Nanobody against a Flavobacteriaceae RNA-binding protein: design notes

The target was an RNA-binding protein from a Flavobacteriaceae bacterium; the sequence used may be one domain of it. The binder was a nanobody of 121 residues, numbered sequentially along the chain rather than by an antibody scheme. Nothing here was measured in a laboratory: structures were computed, and each effect was called from a structure prediction model's score for the interface.

Target sequence: MTKNYKIKKVSSVIKDIINQEQLIDGINNIKVINSWKKIVGKNIISYTTNMKFINGNLHIKLKSAPLRNELNFNKQNLLNEINEDLKEKIVKKIIFN

Starting design: QVQLVESGGGLVQAGGSLRLSCAASGRILSRENNGWFRQAPGKEREFVAVVFGGLGGTDYAHSVKGRFTISRDNAKNTVYLQMNSLKPEDTAVYYCAVTNNFLNILEFDYWGQGTQVTVSS

Backbone model:
Amino acid sequence: MTKNYKIKKVSSVIKDIINQEQLIDGINNIKVINSWKKIVGKNIISYTTNMKFINGNLHIKLKSAPLRNELNFNKQNLLNEINEDLKEKIVKKIIFN
Amino acid sequence: QVQLVESGGGLVQAGGSLRLSCAASGRILSRENNGWFRQAPGKEREFVAVVFGGLGGTDYAHSVKGRFTISRDNAKNTVYLQMNSLKPEDTAVYYCAVTNNFLNILEFDYWGQGTQVTVSS
């Protein structure tokens, strides 16, 4: 069967699974970053130099040490609010650099 | 109900000093984020200074760092902005602001009516 999408090799099925997991990770990254922005507001975002979400960890880099220290002091409350906004426990930890 | 009343504004010559006060009623300032903002005519309101409620750290806009000092007197439930070495570009209406929101700690829920500061050359 030429050009046939009815039969897949094992290697092709593995590629499809990996691609689907990468898409789900990308969607969760977007959800988490958008939830963070909504919760902390535009002024904290203006201090933010980098954000990434990987492996359950939300990494936030800020250009203000006093702001970073204050947010880190409140990080458990921030974590709880993000996961409530997402309606599931996607974020395991917030790390301020 | 929360009420914030700024005072201490006025006319001052360049190089001079003013101390602004923000007295609060209906709210305890000592555990909240307290900020000063300013708005010059025709411009957007801009951040000036903050003192954080959790650890008591302070931060400043680059344009005022080294010249302005924010402080809080918990006994008087009052936050201050000491403004030294004033410049004509510091001319604005200055607003006191507070929030008890430990999540969005730079988004302020309550604002005063403002006090005018005019710096003449």

In its modelled pose, the starting design used two loops to grip a mostly helical face of the target. In CDR2, Phe52 lay against the target's Pro66, Leu67 and Glu70. The backbones of Gly54 and Leu55 hydrogen-bonded to Glu70, the Leu55 side chain met Asn69 and Phe73, and Asp59 hydrogen-bonded to Ser64. In CDR3, Phe102 touched Asn77, Leu103 reached Ile39, Leu78 and Glu81, and Asn104 met Val40. Ile105 covered Leu67, Glu70 and Leu71, while Leu106 sat among Asn43, Ile44, Tyr47 and Leu67, with a backbone hydrogen bond to Asn43. The Glu107 side chain bonded to Asn43 and to the backbone of Lys42. This design was the first current lead.

1. Candidate 1 carried one CDR2 mutation, glycine 54 to leucine. It ranked lower than the current lead, which was kept. Gly54 had offered its backbone to the target's Glu70, but the model could not place Leu54 with confidence. A likely reason is size: glycine has no side chain to accommodate beside Glu70, and leucine does.

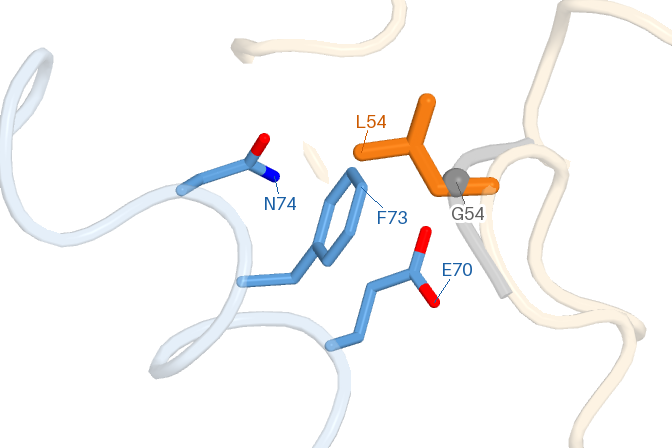
Glycine 54 to leucine, with the old side chain in gray, the new one in orange, and the target's Glu70, Phe73 and Asn74 in blue. Only one of the repeated predictions is pictured each time, with dashes for its possible hydrogen bonds; some don't hold up in repeat predictions, and the text doesn't count them.

2. Candidate 2 combined glycine 54 to methionine with aspartate 59 to serine, both in CDR2. The pair was predicted to be deleterious, and the current lead stayed. The Gly54 backbone bond to Glu70 and the Asp59 bond to the target's Ser64 both disappeared from the confident contacts. Methionine may be too bulky for position 54, but the two mutations were not separated, so the share of each is unknown.

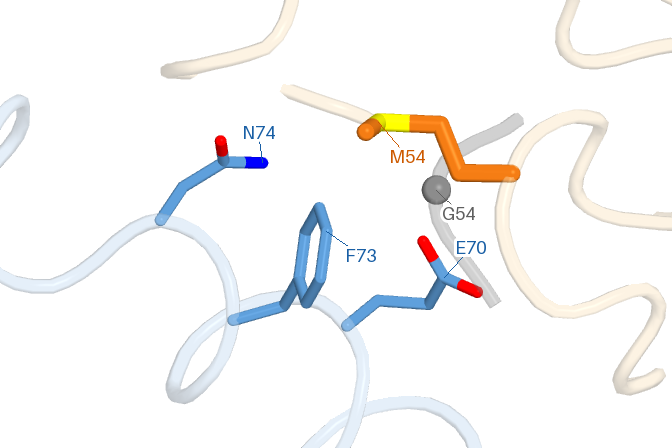
Glycine 54 to methionine, near the target's Glu70, Phe73 and Asn74.

3. Candidate 3 shortened a CDR3 side chain, leucine 103 to valine. It was predicted to be neutral, so the current lead did not change. Leu103 had touched the target's Ile39, Leu78 and Glu81; Val103 kept only Glu81, and the Glu107 side chain lost its bond to Asn43. Those losses would suggest a penalty, so the contacts do not explain the even result.

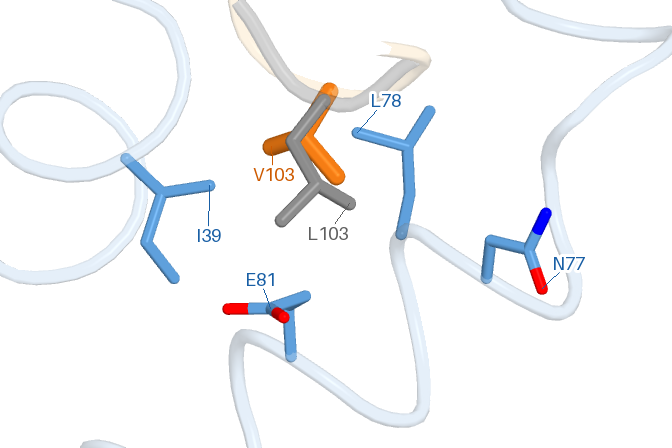
Leucine 103 to valine, near the target's Ile39, Asn77, Leu78 and Glu81.

4. Candidate 4 replaced the aromatic residue of CDR2, phenylalanine 52 to aspartate. It ranked far lower, and the current lead held. Phe52 had covered the target's Pro66, Leu67 and Glu70, whereas Asp52 had no reliable position there. Charge probably matters: aspartate is negative, as is Glu70, and it offers little to proline and leucine.

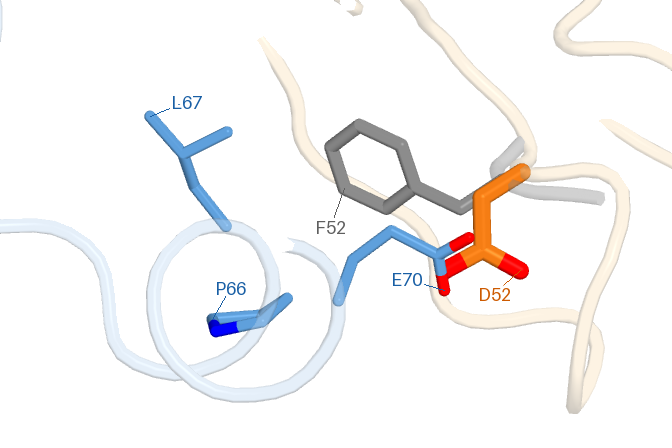
Phenylalanine 52 to aspartate, laid onto the earlier design's pose, near the target's Pro66, Leu67 and Glu70.

5. Candidate 5 tested phenylalanine 52 to asparagine, again from the starting design. This too was predicted to be strongly deleterious and was not carried forward. The contacts with the target's Pro66, Leu67 and Glu70 were no longer confidently modelled. Asparagine has no charge, so polarity alone may be enough to spoil this partly greasy spot.

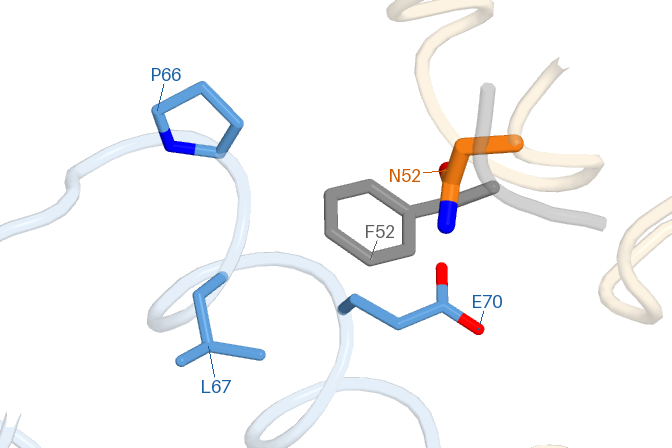
Phenylalanine 52 to asparagine, near the target's Pro66, Leu67 and Glu70.

6. Candidate 6 placed a very large side chain next door, glycine 53 to tryptophan. It ranked level with the current lead, which remained in place. Gly53 had only grazed the target's Glu70; Trp53 made similarly light contact with Glu70 and Phe73. The Phe102 backbone also gained a hydrogen bond to Asn74. The new ring probably added little because it hardly engaged the target.

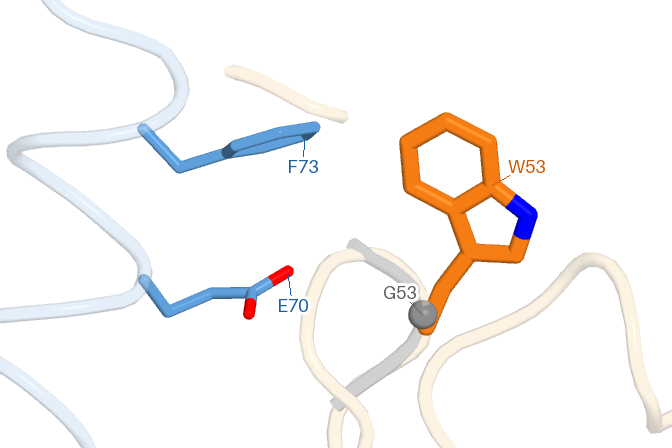
Glycine 53 to tryptophan, near the target's Glu70 and Phe73.

7. Candidate 7 made a subtle swap in CDR2, leucine 55 to isoleucine. It ranked lower, and the current lead was retained. Leu55 had met the target's Asn69 and Phe73 and bonded to Glu70 through its backbone; none of this was confidently kept by Ile55. The two side chains match in size and greasiness, so simple chemistry does not account for the drop.

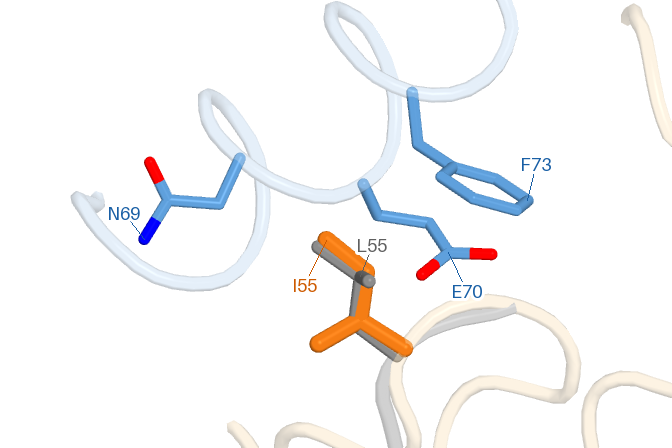
Leucine 55 to isoleucine, near the target's Asn69, Glu70 and Phe73.

8. Candidate 8 paired leucine 55 to lysine in CDR2 with asparagine 104 to glycine in CDR3. Together they were predicted to be deleterious, leaving the current lead as it was. Lys55 lost the confident contacts with the target's Asn69, Glu70 and Phe73, and Gly104 lost the one with Val40. Glycine has no side chain to reach Val40, which may have contributed, but neither mutation was tested alone.

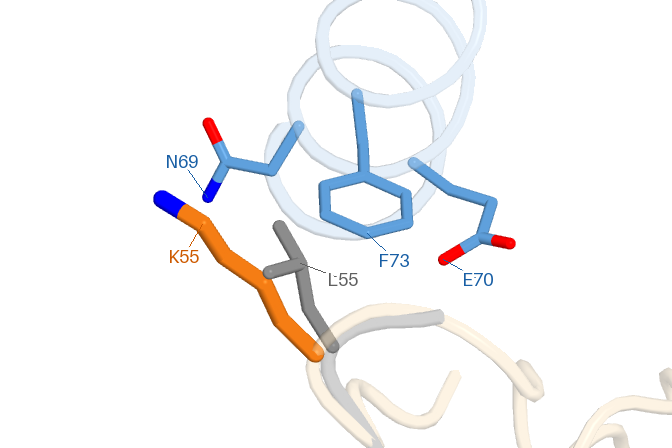
Leucine 55 to lysine, near the target's Asn69, Glu70 and Phe73.

9. Candidate 9 joined asparagine 33 to serine in CDR1 with leucine 55 to threonine in CDR2. It ranked higher and became the current lead. Asn33 had only brushed the target's Glu70, and Ser33 had no steady contact. Thr55 kept the backbone bond to Glu70, added a side-chain bond to it, and still touched Phe73. In CDR3, Ile105 gained Ile44, while Leu103 lost Ile39 and Asn104 loosened from Val40. Threonine's hydroxyl probably suits the acidic Glu70, though the pair was never split.

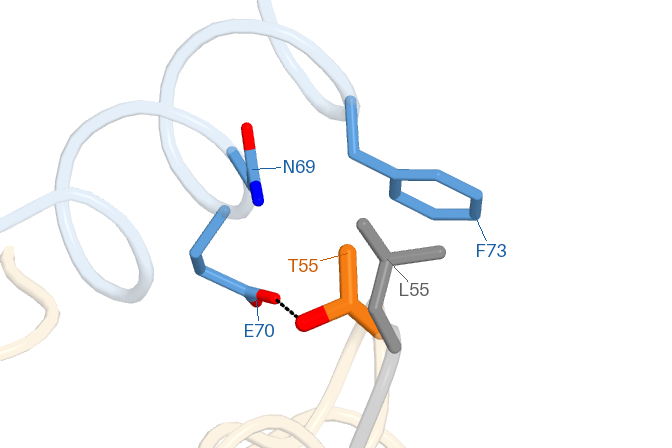
Leucine 55 to threonine, near the target's Asn69, Glu70 and Phe73.

10. Candidate 10 added asparagine 104 to lysine in CDR3. It ranked far higher and took over as the current lead. Asn104 had made only slight contact with the target's Ile39 and Val40, whereas Lys104 lay firmly against both, and Leu103 gained Asn74. The likely benefit is length, since lysine's long hydrocarbon stretch can cover nonpolar neighbors that asparagine cannot.

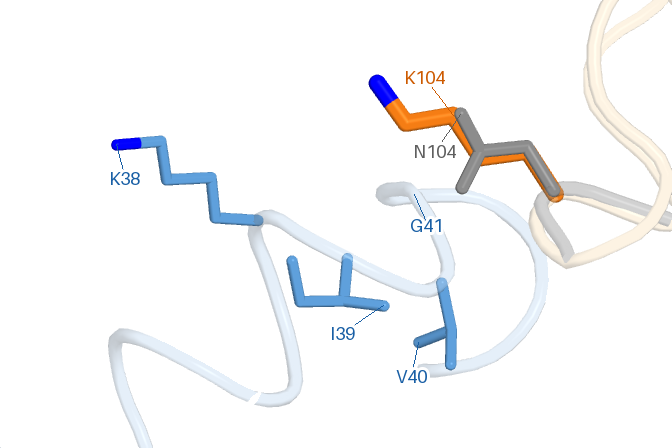
Asparagine 104 to lysine, near the target's Lys38, Ile39, Val40 and Gly41.

11. Candidate 11 returned to CDR2 with glycine 53 to serine. It ranked lower, so the current lead carried on. Residue 53 grazed the target's Glu70 before and after. The changes lay in CDR3: Lys104 gained Gly41, but Phe102 lost Asn74, and Leu103 lost Asn74 and Asn77. Those losses fit the lower rank, but the contacts do not show how serine would cause them.

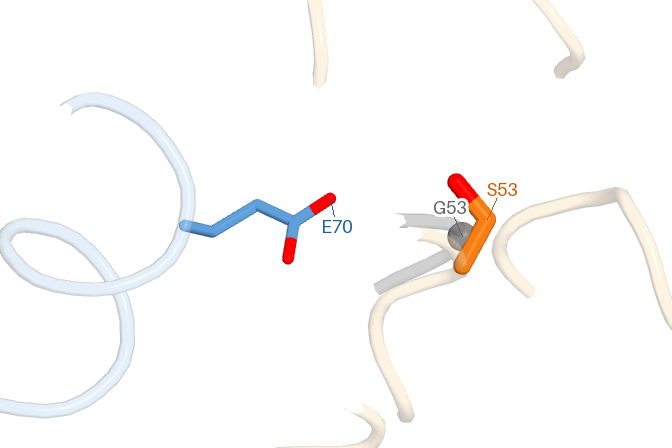
Glycine 53 to serine, near the target's Glu70.

12. Candidate 12 held two CDR3 mutations, asparagine 101 to histidine and leucine 103 to valine. The combination was predicted to be deleterious and was dropped. Residue 101 had no steady target contact in either form. Val103 kept the target's Asn77, Leu78 and Glu81 but lost Asn74; Phe102 also lost Asn74, Ile105 lost Ile44, and Glu107 lost Gly41. Valine's smaller size may have loosened the packing, but this pair alone cannot assign the blame.

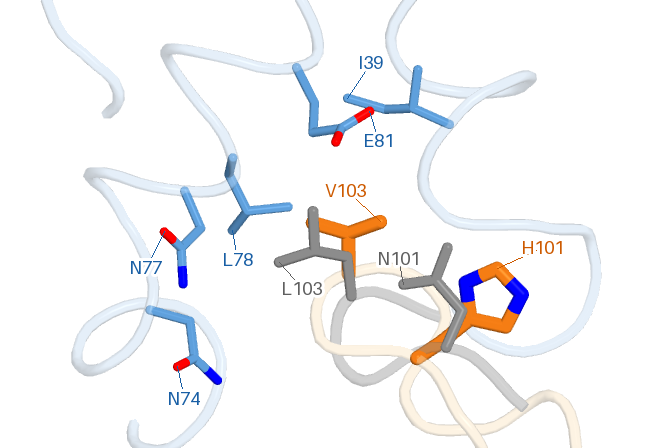
Leucine 103 to valine with asparagine 101 to histidine, near the target's Ile39, Asn74, Asn77, Leu78 and Glu81.

13. Candidate 13 coupled glycine 53 to threonine in CDR2 with isoleucine 105 to tyrosine in CDR3. It ranked far lower, and the current lead stood. Thr53 still only skimmed the target's Glu70. Tyr105 kept Ile44, Glu70 and Leu71 and gained a hydrogen bond to Asn74, but gave up Leu67. Elsewhere, Leu103 lost Asn74, Leu106 lost Leu67, and Glu107 lost Gly41. Tyrosine's bulk may have disturbed the nonpolar packing, though threonine's part cannot be excluded.

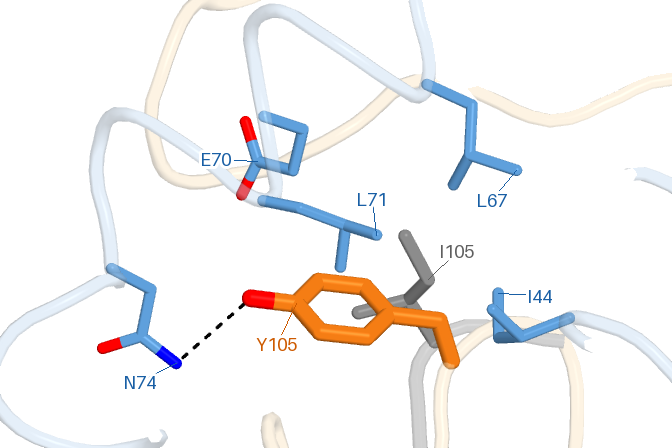
Isoleucine 105 to tyrosine, near the target's Ile44, Leu67, Glu70, Leu71 and Asn74.

14. Candidate 14 tested leucine 103 to valine alone in the current lead. Here it was predicted to be deleterious, unlike in the starting design, and it was not kept. Val103 touched the target's Ile39, Leu78 and Glu81 but lost Asn74 and Asn77. Phe102 lost the same two asparagines, and Ile105 lost Ile44. The smaller side chain probably cost more here because Leu103 now had more contacts to lose.

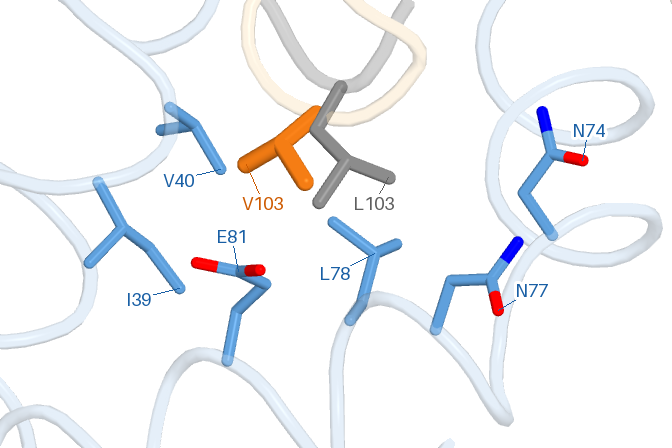
Leucine 103 to valine, near the target's Ile39, Val40, Asn74, Asn77, Leu78 and Glu81.

15. Candidate 15 changed phenylalanine 52 to valine in CDR2. It ranked higher and became the current lead. Phe52 had covered the target's Pro66, Leu67 and Glu70, while Val52 touched only Glu70. Away from the mutation, the Lys104 side chain gained a hydrogen bond to the backbone of Lys38. The smaller contact at position 52 does not explain the gain, but valine, unlike aspartate or asparagine, did keep the position nonpolar.

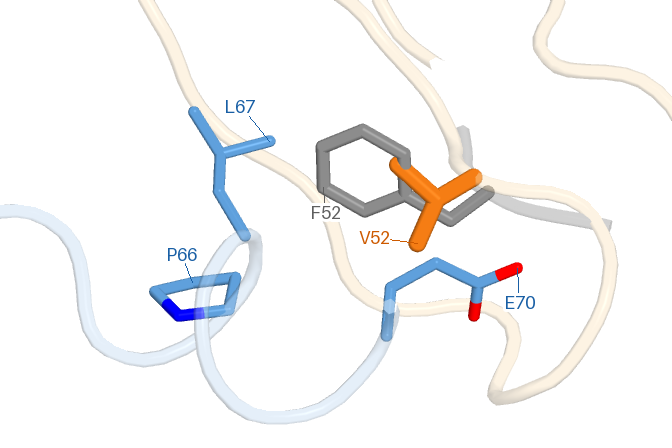
Phenylalanine 52 to valine, near the target's Pro66, Leu67 and Glu70.

16. Candidate 16 enlarged a central CDR3 side chain, leucine 106 to phenylalanine. It was predicted to be strongly deleterious, and the current lead was unchanged. Leu106 had nestled among the target's Asn43, Ile44, Tyr47 and Leu67, with its backbone bonded to Asn43; Phe106 had no dependable placement. Phenylalanine is also nonpolar, so its greater bulk is the likelier problem.

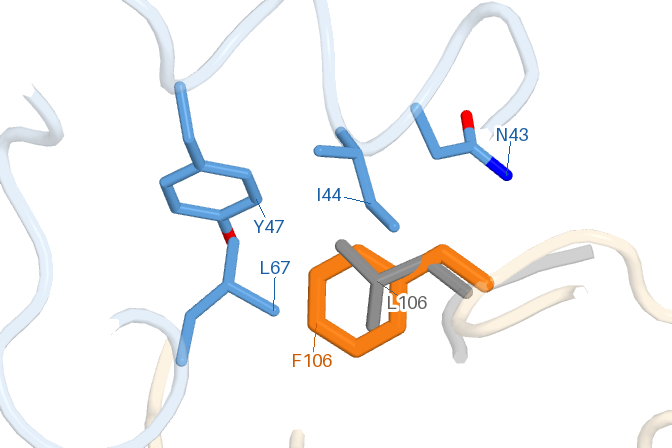
Leucine 106 to phenylalanine, near the target's Asn43, Ile44, Tyr47 and Leu67.

17. Candidate 17 put a charge at the same place, leucine 106 to lysine. It ranked far lower and was set aside. Again, the contacts with the target's Asn43, Ile44, Tyr47 and Leu67 were not confidently reproduced. A positive charge probably sits poorly in a pocket lined by isoleucine, leucine and tyrosine.

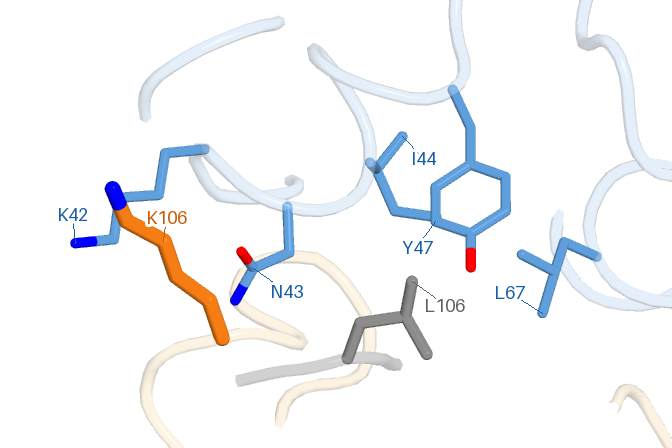
Leucine 106 to lysine, laid onto the earlier design's pose, near the target's Lys42, Asn43, Ile44, Tyr47 and Leu67.

18. Candidate 18 altered two CDR3 neighbors, phenylalanine 102 to glutamine and leucine 103 to isoleucine. The pair ranked far lower, and the current lead survived. Phe102 had packed against the target's Asn74 and Asn77; Gln102 kept only a backbone bond to Asn74. Ile103 gained Ile39 and Val40 but lost Asn74 and Glu81. Lys104 lost its bond to the Lys38 backbone, and Glu107 its packing on Asn43. Losing the aromatic ring may have hurt, but the two effects were not separated.

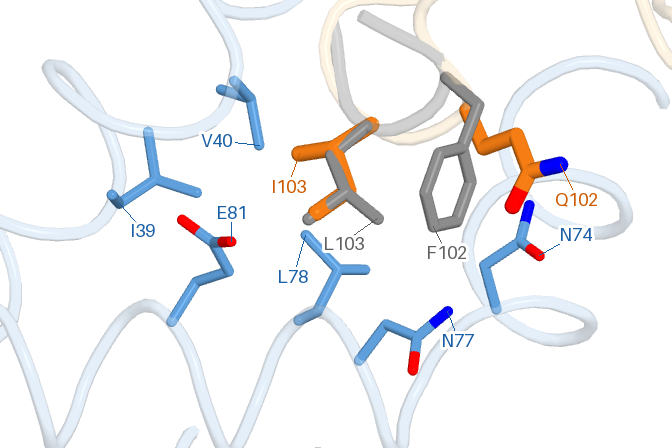
Leucine 103 to isoleucine with phenylalanine 102 to glutamine, near the target's Ile39, Val40, Asn74, Asn77, Leu78 and Glu81.

19. Candidate 19 made the smallest possible addition at its position, glycine 53 to alanine. It ranked far lower, and the current lead was kept. Ala53 grazed the target's Glu70 just as glycine had. The Phe102 backbone gained a bond to Asn74 and Leu103 gained Ile39, but Leu103 lost Asn74 and Ile105 lost Leu67. These mixed changes do not explain so large a drop.

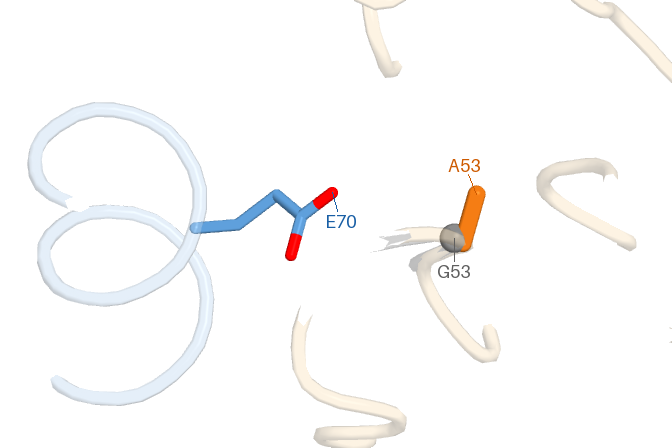
Glycine 53 to alanine, near the target's Glu70.

The overall best was therefore candidate 15, which differs from the starting design by asparagine 33 to serine, phenylalanine 52 to valine, leucine 55 to threonine and asparagine 104 to lysine. It ranked far higher than the start, with a confidently predicted interface. Whether it binds in reality is unknown.

Final design: QVQLVESGGGLVQAGGSLRLSCAASGRILSRESNGWFRQAPGKEREFVAVVVGGTGGTDYAHSVKGRFTISRDNAKNTVYLQMNSLKPEDTAVYYCAVTNNFLKILEFDYWGQGTQVTVSS

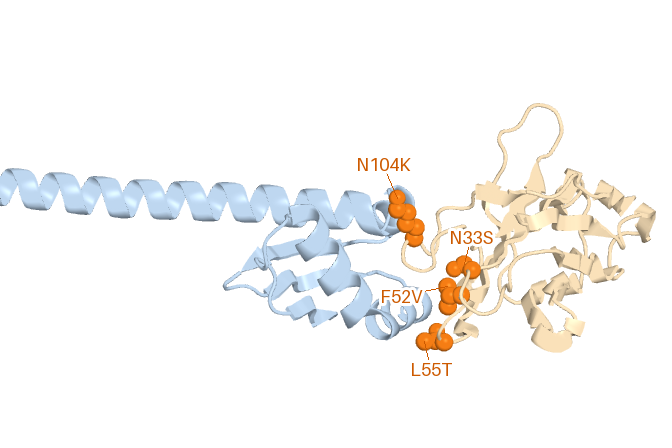
The whole final complex, with the target in pale blue, the binder in pale orange, and the side chains that differ from the start as orange spheres.

What this target wants from a binder, as far as the predictions go, is a snug nonpolar CDR3 beside a compact CDR2. Leucine at 106 was favored most clearly: it fills the space among the target's Asn43, Ile44, Tyr47 and Leu67, and both a bulkier ring and a charge were strongly disfavored. Leucine is also the safer choice at 103, since valine was neutral in the starting design but deleterious later. At 104, a long side chain such as lysine was favored, covering Ile39 and Val40.

In CDR2, position 52 should stay nonpolar; valine outranked phenylalanine, while aspartate and asparagine fell far behind. Threonine at 55 seems to suit Glu70, although it arrived together with serine 33. Glycine is the best-supported choice at 54, where leucine ranked lower and methionine did so alongside a second mutation. Glycine is also favored at 53: tryptophan was neutral in the starting design, but serine and alanine ranked lower in later leads, for reasons the contacts leave open.

Some advice is weaker. Keeping phenylalanine at 102, isoleucine at 105 and aspartate at 59 is reasonable, but each was changed only alongside another mutation. Glu107, bonded to Asn43 and nearby backbone in the final model, was never varied. Above all, the predictions advise against polar or charged replacements at 52 and 106, and against adding side chains at 53 and 54 without a specific reason.